The target is the protein TusC homolog from Aliivibrio fischeri.

Target sequence: MNRLGFVFQSAPHSTSKGREGLDAILAASAYSEDIQIFFIGDGVLQLLKNQEPEKILSRDYISGFKMLELYDLEEIFVCQNAMGNRGIKEEYLLIDVDSISNKDINEKLSQCDQIMVF

Starting antibody Fv, with heavy (HC) and light (LC) chains each numbered sequentially: VH: EVQLVESGGGLVQPGRSLRLSCTASGFDLEDYEMSWVRQAPGKGLEWVAEIESFGPIVHTEYAESVKGRFTISRDDSKSIVYLQMNSLRTEDTALYYCTRGGPLTTGKSSSDYYHMEVWGKGTTVTVSS VL: DIQMTQSPSSVSASVGDRVTITCRASQSIYPLLNWYQQKPGKAPKLLIYAADKLQSGVPSRFSGSGSGTDFTLTISSLQPEDFASYFCQQALTAPFTFGGGTKVEME

Folding the sequences together gives this model.
Amino acid sequence: MNRLGFVFQSAPHSTSKGREGLDAILAASAYSEDIQIFFIGDGVLQLLKNQEPEKILSRDYISGFKMLELYDLEEIFVCQNAMGNRGIKEEYLLIDVDSISNKDINEKLSQCDQIMVF
Amino acid sequence: EVQLVESGGGLVQPGRSLRLSCTASGFDLEDYEMSWVRQAPGKGLEWVAEIESFGPIVHTEYAESVKGRFTISRDDSKSIVYLQMNSLRTEDTALYYCTRGGPLTTGKSSSDYYHMEVWGKGTTVTVSS
Amino acid sequence: DIQMTQSPSSVSASVGDRVTITCRASQSIYPLLNWYQQKPGKAPKLLIYAADKLQSGVPSRFSGSGSGTDFTLTISSLQPEDFASYFCQQALTAPFTFGGGTKVEME
Repeated sequence: MNRLGFVFQSAPHSTSKGREGLDAILAASAYSEDIQIFFIGDGVLQLLKNQEPEKILSRDYISGFKMLELYDLEEIFVCQNAMGNRGIKEEYLLIDVDSISNKDINEKLSQCDQIMVF
Repeated sequence: EVQLVESGGGLVQPGRSLRLSCTASGFDLEDYEMSWVRQAPGKGLEWVAEIESFGPIVHTEYAESVKGRFTISRDDSKSIVYLQMNSLRTEDTALYYCTRGGPLTTGKSSSDYYHMEVWGKGTTVTVSS
Repeated sequence: DIQMTQSPSSVSASVGDRVTITCRASQSIYPLLNWYQQKPGKAPKLLIYAADKLQSGVPSRFSGSGSGTDFTLTISSLQPEDFASYFCQQALTAPFTFGGGTKVEME
């Protein structure tokens, strides 16, 4: 079994890491059915719905995270602390995720054969 | 009962180093985001750094004013958070608070948590020639 | 980094007064803003999170409002225990910067 873990920890507009990570997941989905995706720290901001009515965002790749559901990537997790400490509710997110504890994230990551961080 | 106790402050000369410790009790450090916030004498609050651990993944963030000089770390087995402060400057003079992110409710649908719910009493760092 | 501009820097007021404190972010932070109270010699205490939600145990005379870049903390009828310093903090993204603070003093 080759379980791949993808961890997003960077905010969307300060770096290209979110785009790089999404591209890597979509490429890996052609070769693996066992992919787990994690959003921690500022990484949870990658999933926020657009709430800036005055400006068009350079967030085209952010809407691309909706494609994870279309590719049957259902193991998508967010850090409870990242959500709670910011006051972000699950209804603010672009996609359905499981909000889980640090212990649960640690356990899931320990079961991954390879972990990529973005 | 939940407590945070800071230690390691003192008087040091510019350019020197100090390591602050934050001893946590009453909760499992592994489950929480931990931060340092400082307050210069008679001044406002300044967020310094944060750390959160997920097994092999350690997430840290720093204020620009300390990036490259300060390192936040933790030892979950000892329930201690550290702040290693190198190349200290006079503007680093402050009372340094250790903080824990707010409590997670009983469920994922209860996202009314907030940042920095538990604070220690602080430890004083004075950087002076 | 997101700059948080807080005003006024101080206010002199009497018990019973309405006190209003404002905070402006250099960019939109949605409603992701916290307010803290700090009494002399004590650690800060969270009052309001997500711009307008009262932390448990905080009296209803405290209220918050705002979204985007402009935020307000209001104390509807100042009490003796409310003489303190107040700080806003943006909670959107690291570094989670604070405003400069407002000291509420007895007139």

Nothing here is measured; every structure and outcome is a computed prediction.

Problem: HC Asp28 forms a salt bridge with target Lys103, HC Gly55 grazes target Asn106, and HC Ile57 rests on target Val7, Leu109 and Val117. What does HC Asp28Thr/Gly55Leu/Ile57Leu do?

Solution: The mutant ranks far worse, so the starting design remains the parent. The model cannot place it on the target with confidence. Losing the salt bridge or replacing a small, flexible glycine could be responsible, but the mutations cannot be separated here.

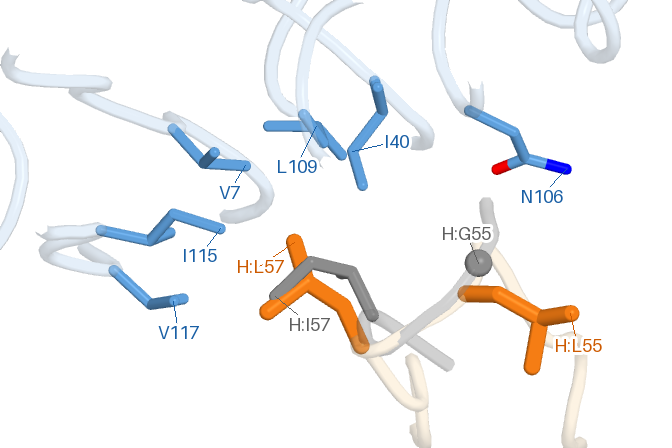
HC Ile57Leu and Gly55Leu near target Val7, Asn106, Leu109 and Val117, with old side chains gray, new ones orange and target residues blue. These views use one predicted model apiece and draw its polar contacts as dashes; the discussion ignores those that don't recur across predictions.

Problem: LC Lys53, in CDR-L2, sits near another positive charge, target Lys89. How does LC Lys53Thr fare?

Solution: The modelled interface improves, and this mutant becomes the parent. LC Thr53 hydrogen-bonds to target Lys89, although HC His59 loses its contacts with target Gln9 and Gly41. The benefit probably comes from replacing a repelling charge with a neutral hydroxyl.

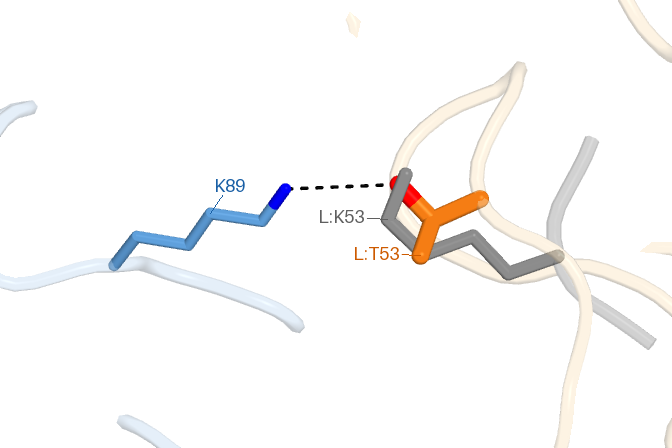
LC Lys53Thr beside target Lys89.

Problem: HC Thr106, in CDR-H3, has no consistent contact with the target. Does removing a methyl group through HC Thr106Ser matter?

Solution: The ranking hardly moves, and the parent stays. The serine finds no partner either. Elsewhere, HC Pro103 meets target Asn81 while HC Asp31 loses its salt bridge to target Lys103, so gains and losses may cancel.

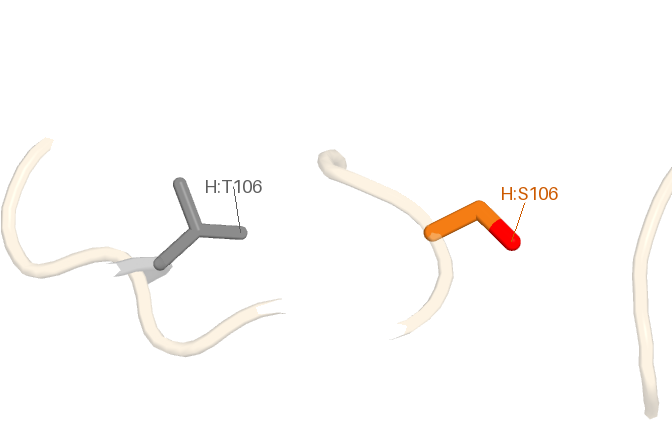
HC Thr106Ser, with the old binder overlaid on the new pose and no target residue close enough to draw.

Problem: HC Ser111, also in CDR-H3, makes no lasting target contact in the parent. What comes of adding a negative charge with HC Ser111Asp?

Solution: The mutation is predicted to be tolerated, with no real gain, and is not kept. The aspartate does not engage the target, and a new salt bridge between HC Lys108 and target Asp98 brings no evident benefit.

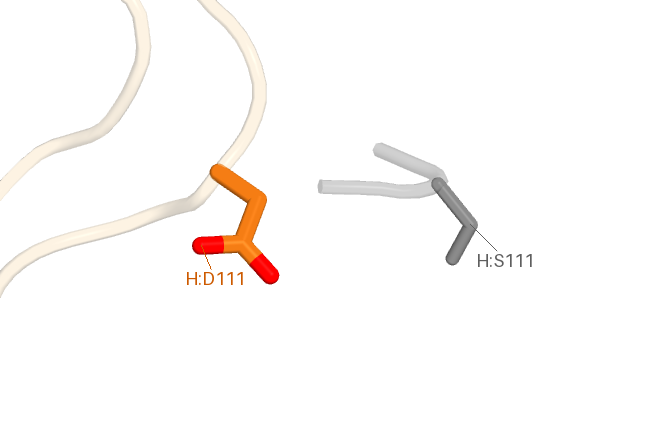
HC Ser111Asp, with the old binder superimposed on the new pose and no target residue in range.

Problem: HC Ser53, in CDR-H2, hydrogen-bonds through its backbone to target Asn102, while HC Thr106 and Ser111 lack regular partners. What happens with HC Ser53Asp/Thr106Ser/Ser111Asp?

Solution: This mutant ranks better, and all three mutations pass into the parent. HC Asp53 only brushes target Asn102, HC Ser106 skims target Gln80, and HC Asp111 stays free. Nearby, HC Pro56 settles against target Leu109 and Ile115, and HC Ile57 also reaches target Leu109. That hydrophobic packing may explain the gain. HC Ser53Asp is untested alone, so the credit belongs to the combination.

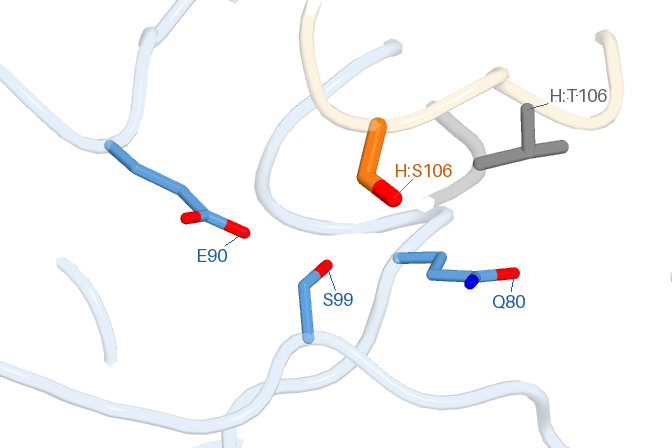
HC Thr106Ser with target Gln80, Glu90 and Ser99.

Problem: HC Glu117, in CDR-H3, has no stable target partner. What is the effect of neutralizing it with HC Glu117Gln?

Solution: By the model, binding is about as likely as before, and the parent is retained. The glutamine also stays clear of the target, which suggests that this charge matters little to the interface.

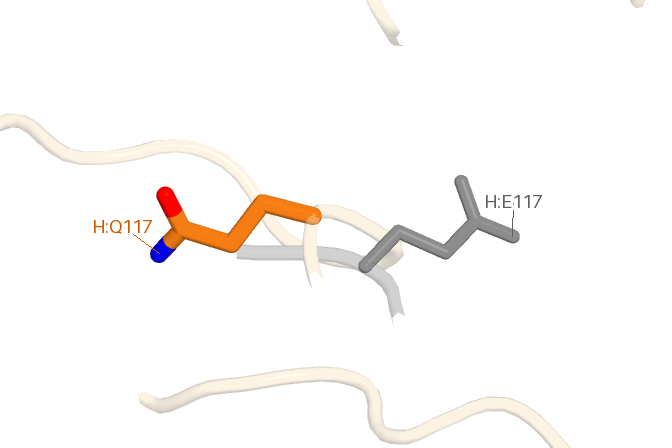
HC Glu117Gln, with no target residue near enough to show.

Problem: HC Glu52, in CDR-H2, lies against target Asn81 and Asn102 and hydrogen-bonds to both. How does the interface respond to HC Glu52His?

Solution: The modelled interface deteriorates, and the mutation is dropped. The histidine makes only glancing contact with target Gly41. A flexible carboxylate can accept hydrogen bonds from both asparagine amides, an arrangement the ring apparently cannot reproduce.

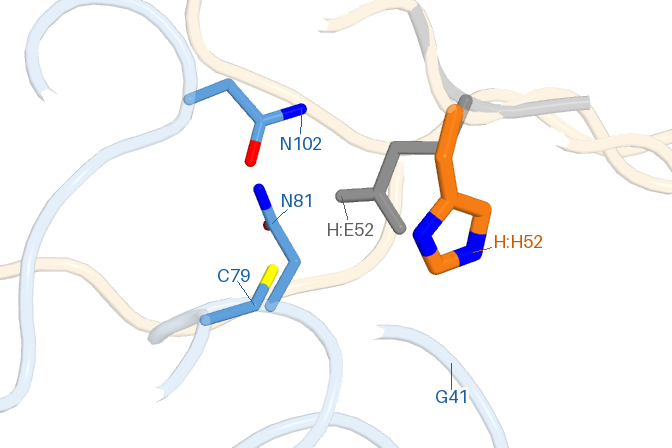
HC Glu52His among target Gly41, Cys79, Asn81 and Asn102.

Problem: HC Phe54, in CDR-H2, nestles among target Ile40, Cys79, Asn102 and Ile105. What follows from HC Phe54Ile?

Solution: The mutant is expected to be a weaker binder, so phenylalanine stays. Isoleucine keeps the other contacts but misses target Cys79, and HC Pro56 and Ile57 both let go of target Leu109. A smaller, branched side chain probably fills this pocket less well than the aromatic ring.

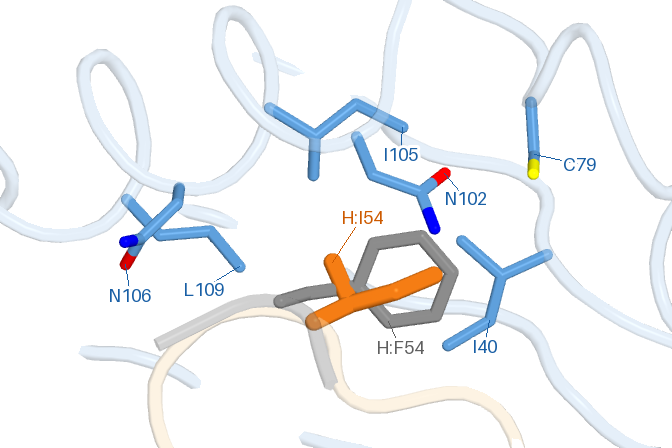
HC Phe54Ile with target Ile40, Cys79, Asn102 and Ile105.

Problem: HC Tyr113, in CDR-H3, has no persistent contact with the target. Where does HC Tyr113Glu leave the design?

Solution: It ranks slightly better and becomes the parent. The glutamate has no regular partner either. HC Asp31 gains a hydrogen bond to the backbone of target Lys103 and HC Glu33 leans on target Asn81, but other contacts fade, leaving the small gain without a clear explanation.

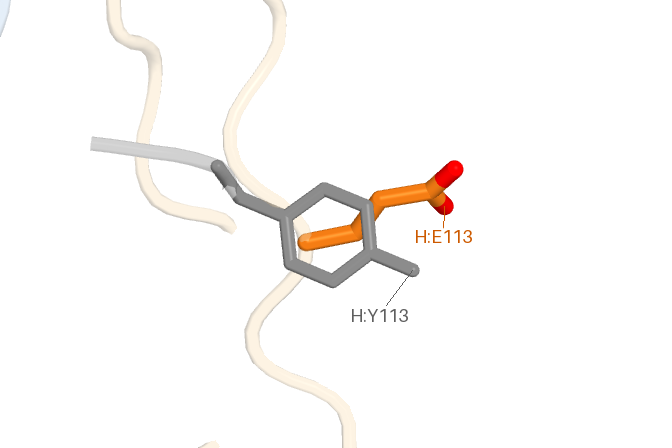
HC Tyr113Glu, with the old binder overlaid on the new pose and no target residue within drawing distance.

Problem: HC Leu104 touches target Asn81, LC Leu32 touches target Ile88, and LC Thr93 hydrogen-bonds to target Asp42. What does HC Leu104Gly do together with LC Leu32Phe/Thr93Ser?

Solution: The mutant ranks level with the parent and is set aside. LC Phe32 spreads across target Arg86, Gly87, Ile88 and Tyr92, but HC Gly104 loses contact and LC Ser93 gives up the hydrogen bond. The larger ring in CDR-L1 may offset what the smaller residues surrender.

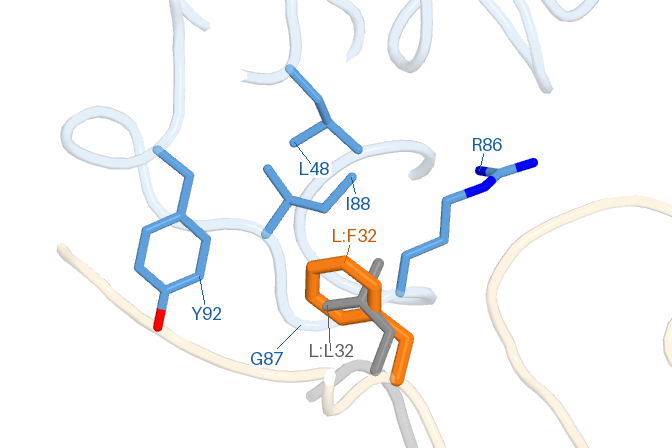
LC Leu32Phe near target Arg86, Gly87, Ile88 and Tyr92.

Problem: LC Asn34, in CDR-L1, lightly touches target Asn85. How does LC Asn34Val compare?

Solution: The mutation is predicted to be damaging and is discarded. Valine makes no consistent target contact, and HC Glu30, Asp31 and Glu33 lose interactions with target Lys103 or Asn81. The asparagine may help position neighbouring loops, since its own faint contact hardly explains the drop.

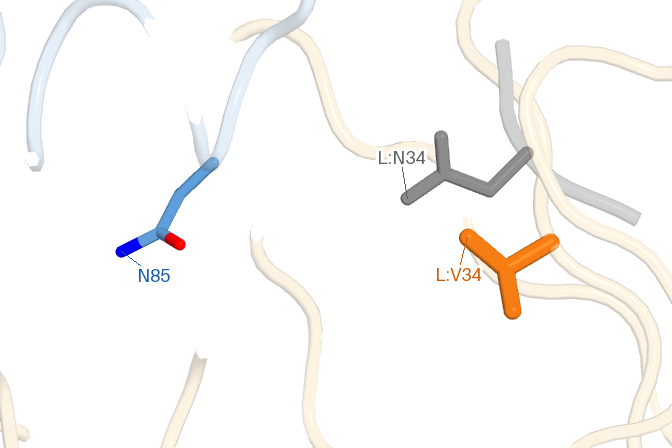
LC Asn34Val with target Asn85.

Problem: HC Glu30, in CDR-H1, lies along target Lys103 and hydrogen-bonds to target Asn106. What changes with HC Glu30Tyr?

Solution: Predicted binding is essentially unchanged, and the parent stands. Tyrosine preserves both interactions and adds packing and a backbone hydrogen bond with target Asn102. However, HC Ile57 and His59 lose some packing, which may cancel the gain.

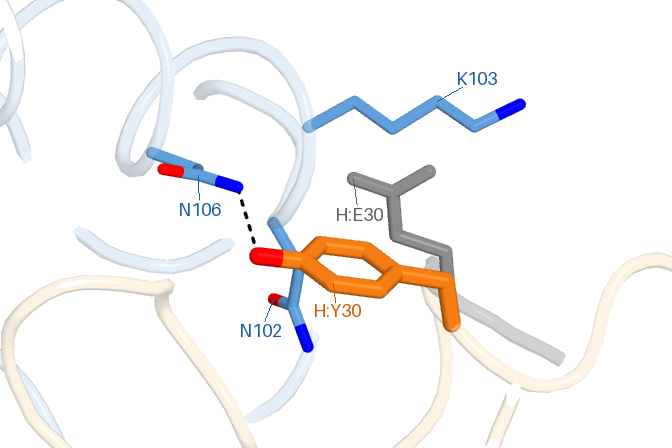
HC Glu30Tyr beside target Asn102, Lys103 and Asn106.

Problem: HC Ile57 now sits against target Leu109, Ile115 and Val117. What does HC Ile57Leu do alone?

Solution: It ranks about the same and is not adopted. Leucine contacts target Val7 instead, so this hydrophobic patch seems to accept either shape. The first mutant's steep fall therefore more likely reflects HC Asp28Thr, HC Gly55Leu or the combination, though the parent has since changed.

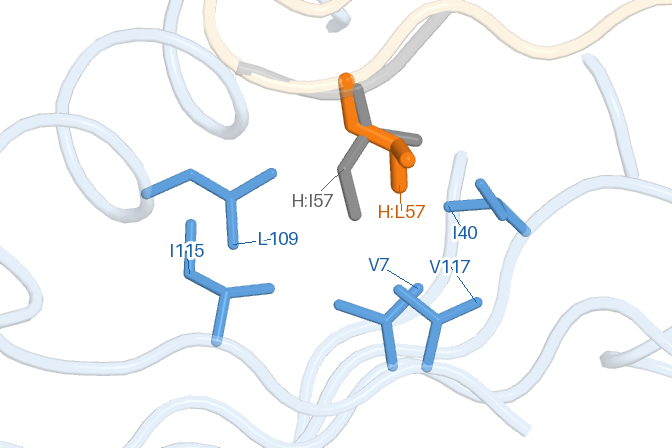
HC Ile57Leu among target Val7, Leu109, Ile115 and Val117.

Problem: HC Phe54 still contacts target Ile40, Cys79, Asn102 and Ile105. How does a small polar side chain fare in HC Phe54Thr?

Solution: The model finds this mutant less likely to bind, and the parent is kept. Threonine retains only target Ile105, and HC Glu52 loses its hydrogen bonds to target Asn81 and Asn102. As with isoleucine, the likely problem is an underfilled pocket.

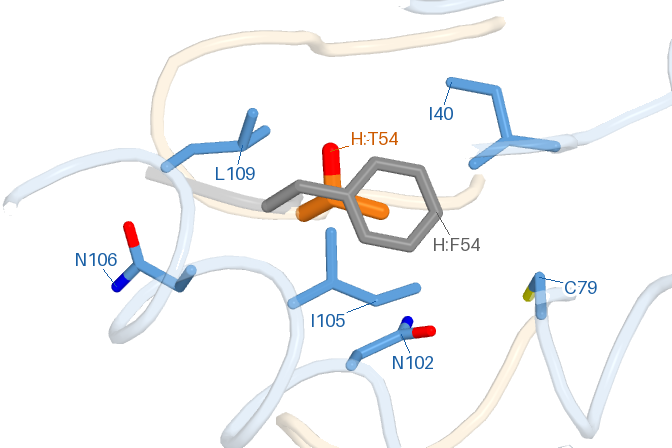
HC Phe54Thr with target Ile40, Cys79, Asn102 and Ile105.

Problem: HC Asp53 grazes target Asn102, and LC Leu32 rests on target Ile88. HC His59 covers target Gln9, Ile40 and Gly41, hydrogen-bonding to the glutamine. What results from HC Asp53Ser/His59Met with LC Leu32Ser?

Solution: The set is predicted to be tolerated but no better, so the parent stays. The antibody shifts on the target, with HC Ser53 still just reaching target Asn102. HC Met59 keeps the packing without the hydrogen bond, while LC Ser32 contacts target Arg86 and hydrogen-bonds to its backbone. New packing by HC Tyr114 may balance losses at HC Glu30 and Asp31.

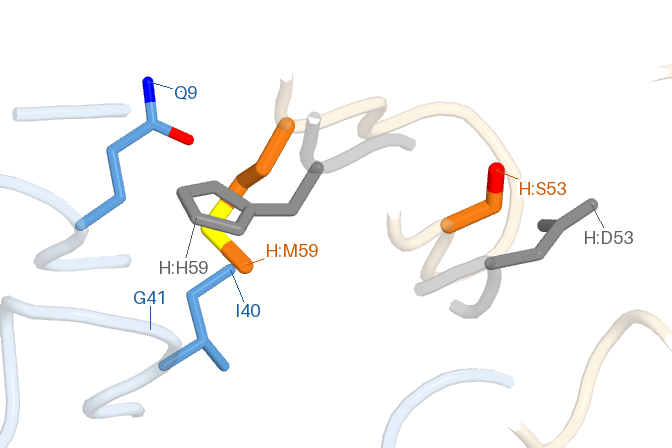
HC His59Met and Asp53Ser with target Gln9, Ile40 and Gly41.

The best design overall carries HC Ser53Asp/Thr106Ser/Ser111Asp/Tyr113Glu and LC Lys53Thr, and it ranks far better than the starting antibody.

Final sequence: VH: EVQLVESGGGLVQPGRSLRLSCTASGFDLEDYEMSWVRQAPGKGLEWVAEIEDFGPIVHTEYAESVKGRFTISRDDSKSIVYLQMNSLRTEDTALYYCTRGGPLTSGKSSDDEYHMEVWGKGTTVTVSS VL: DIQMTQSPSSVSASVGDRVTITCRASQSIYPLLNWYQQKPGKAPKLLIYAADTLQSGVPSRFSGSGSGTDFTLTISSLQPEDFASYFCQQALTAPFTFGGGTKVEME

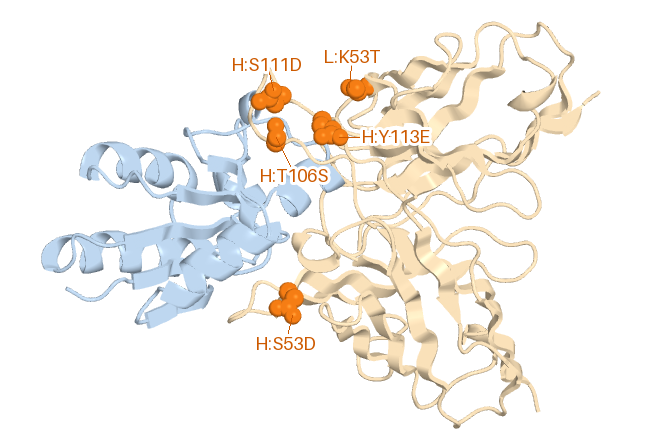
The whole final complex, with the target pale blue, the binder pale orange and side chains that differ from the start as orange spheres.

For this target, the predictions favor a hydrophobic anchor in CDR-H2: an aromatic ring at HC 54 against target Ile40, Cys79 and Ile105, with HC Pro56 and an aliphatic side chain at HC 57 on the patch around target Leu109 and Ile115. Beside it, the target's asparagines suit hydrogen-bond acceptors. HC Glu52 serves target Asn81 and Asn102, HC Glu33 serves target Asn85, and HC Glu30, where tyrosine also fits, serves target Asn106. HC His59 covers target Gln9, while LC Leu92, Thr93, Ala94 and Phe96 hold the region around target Asp42, Leu45 and Arg86.

The predictions also favor a neutral, polar residue over lysine at LC 53, near target Lys89. CDR-H3 positions with little target contact appear more forgiving. The changes to avoid, by the model, are shrinking HC Phe54, putting histidine at HC 52 or valine at LC 34, and combining HC Asp28Thr/Gly55Leu/Ile57Leu.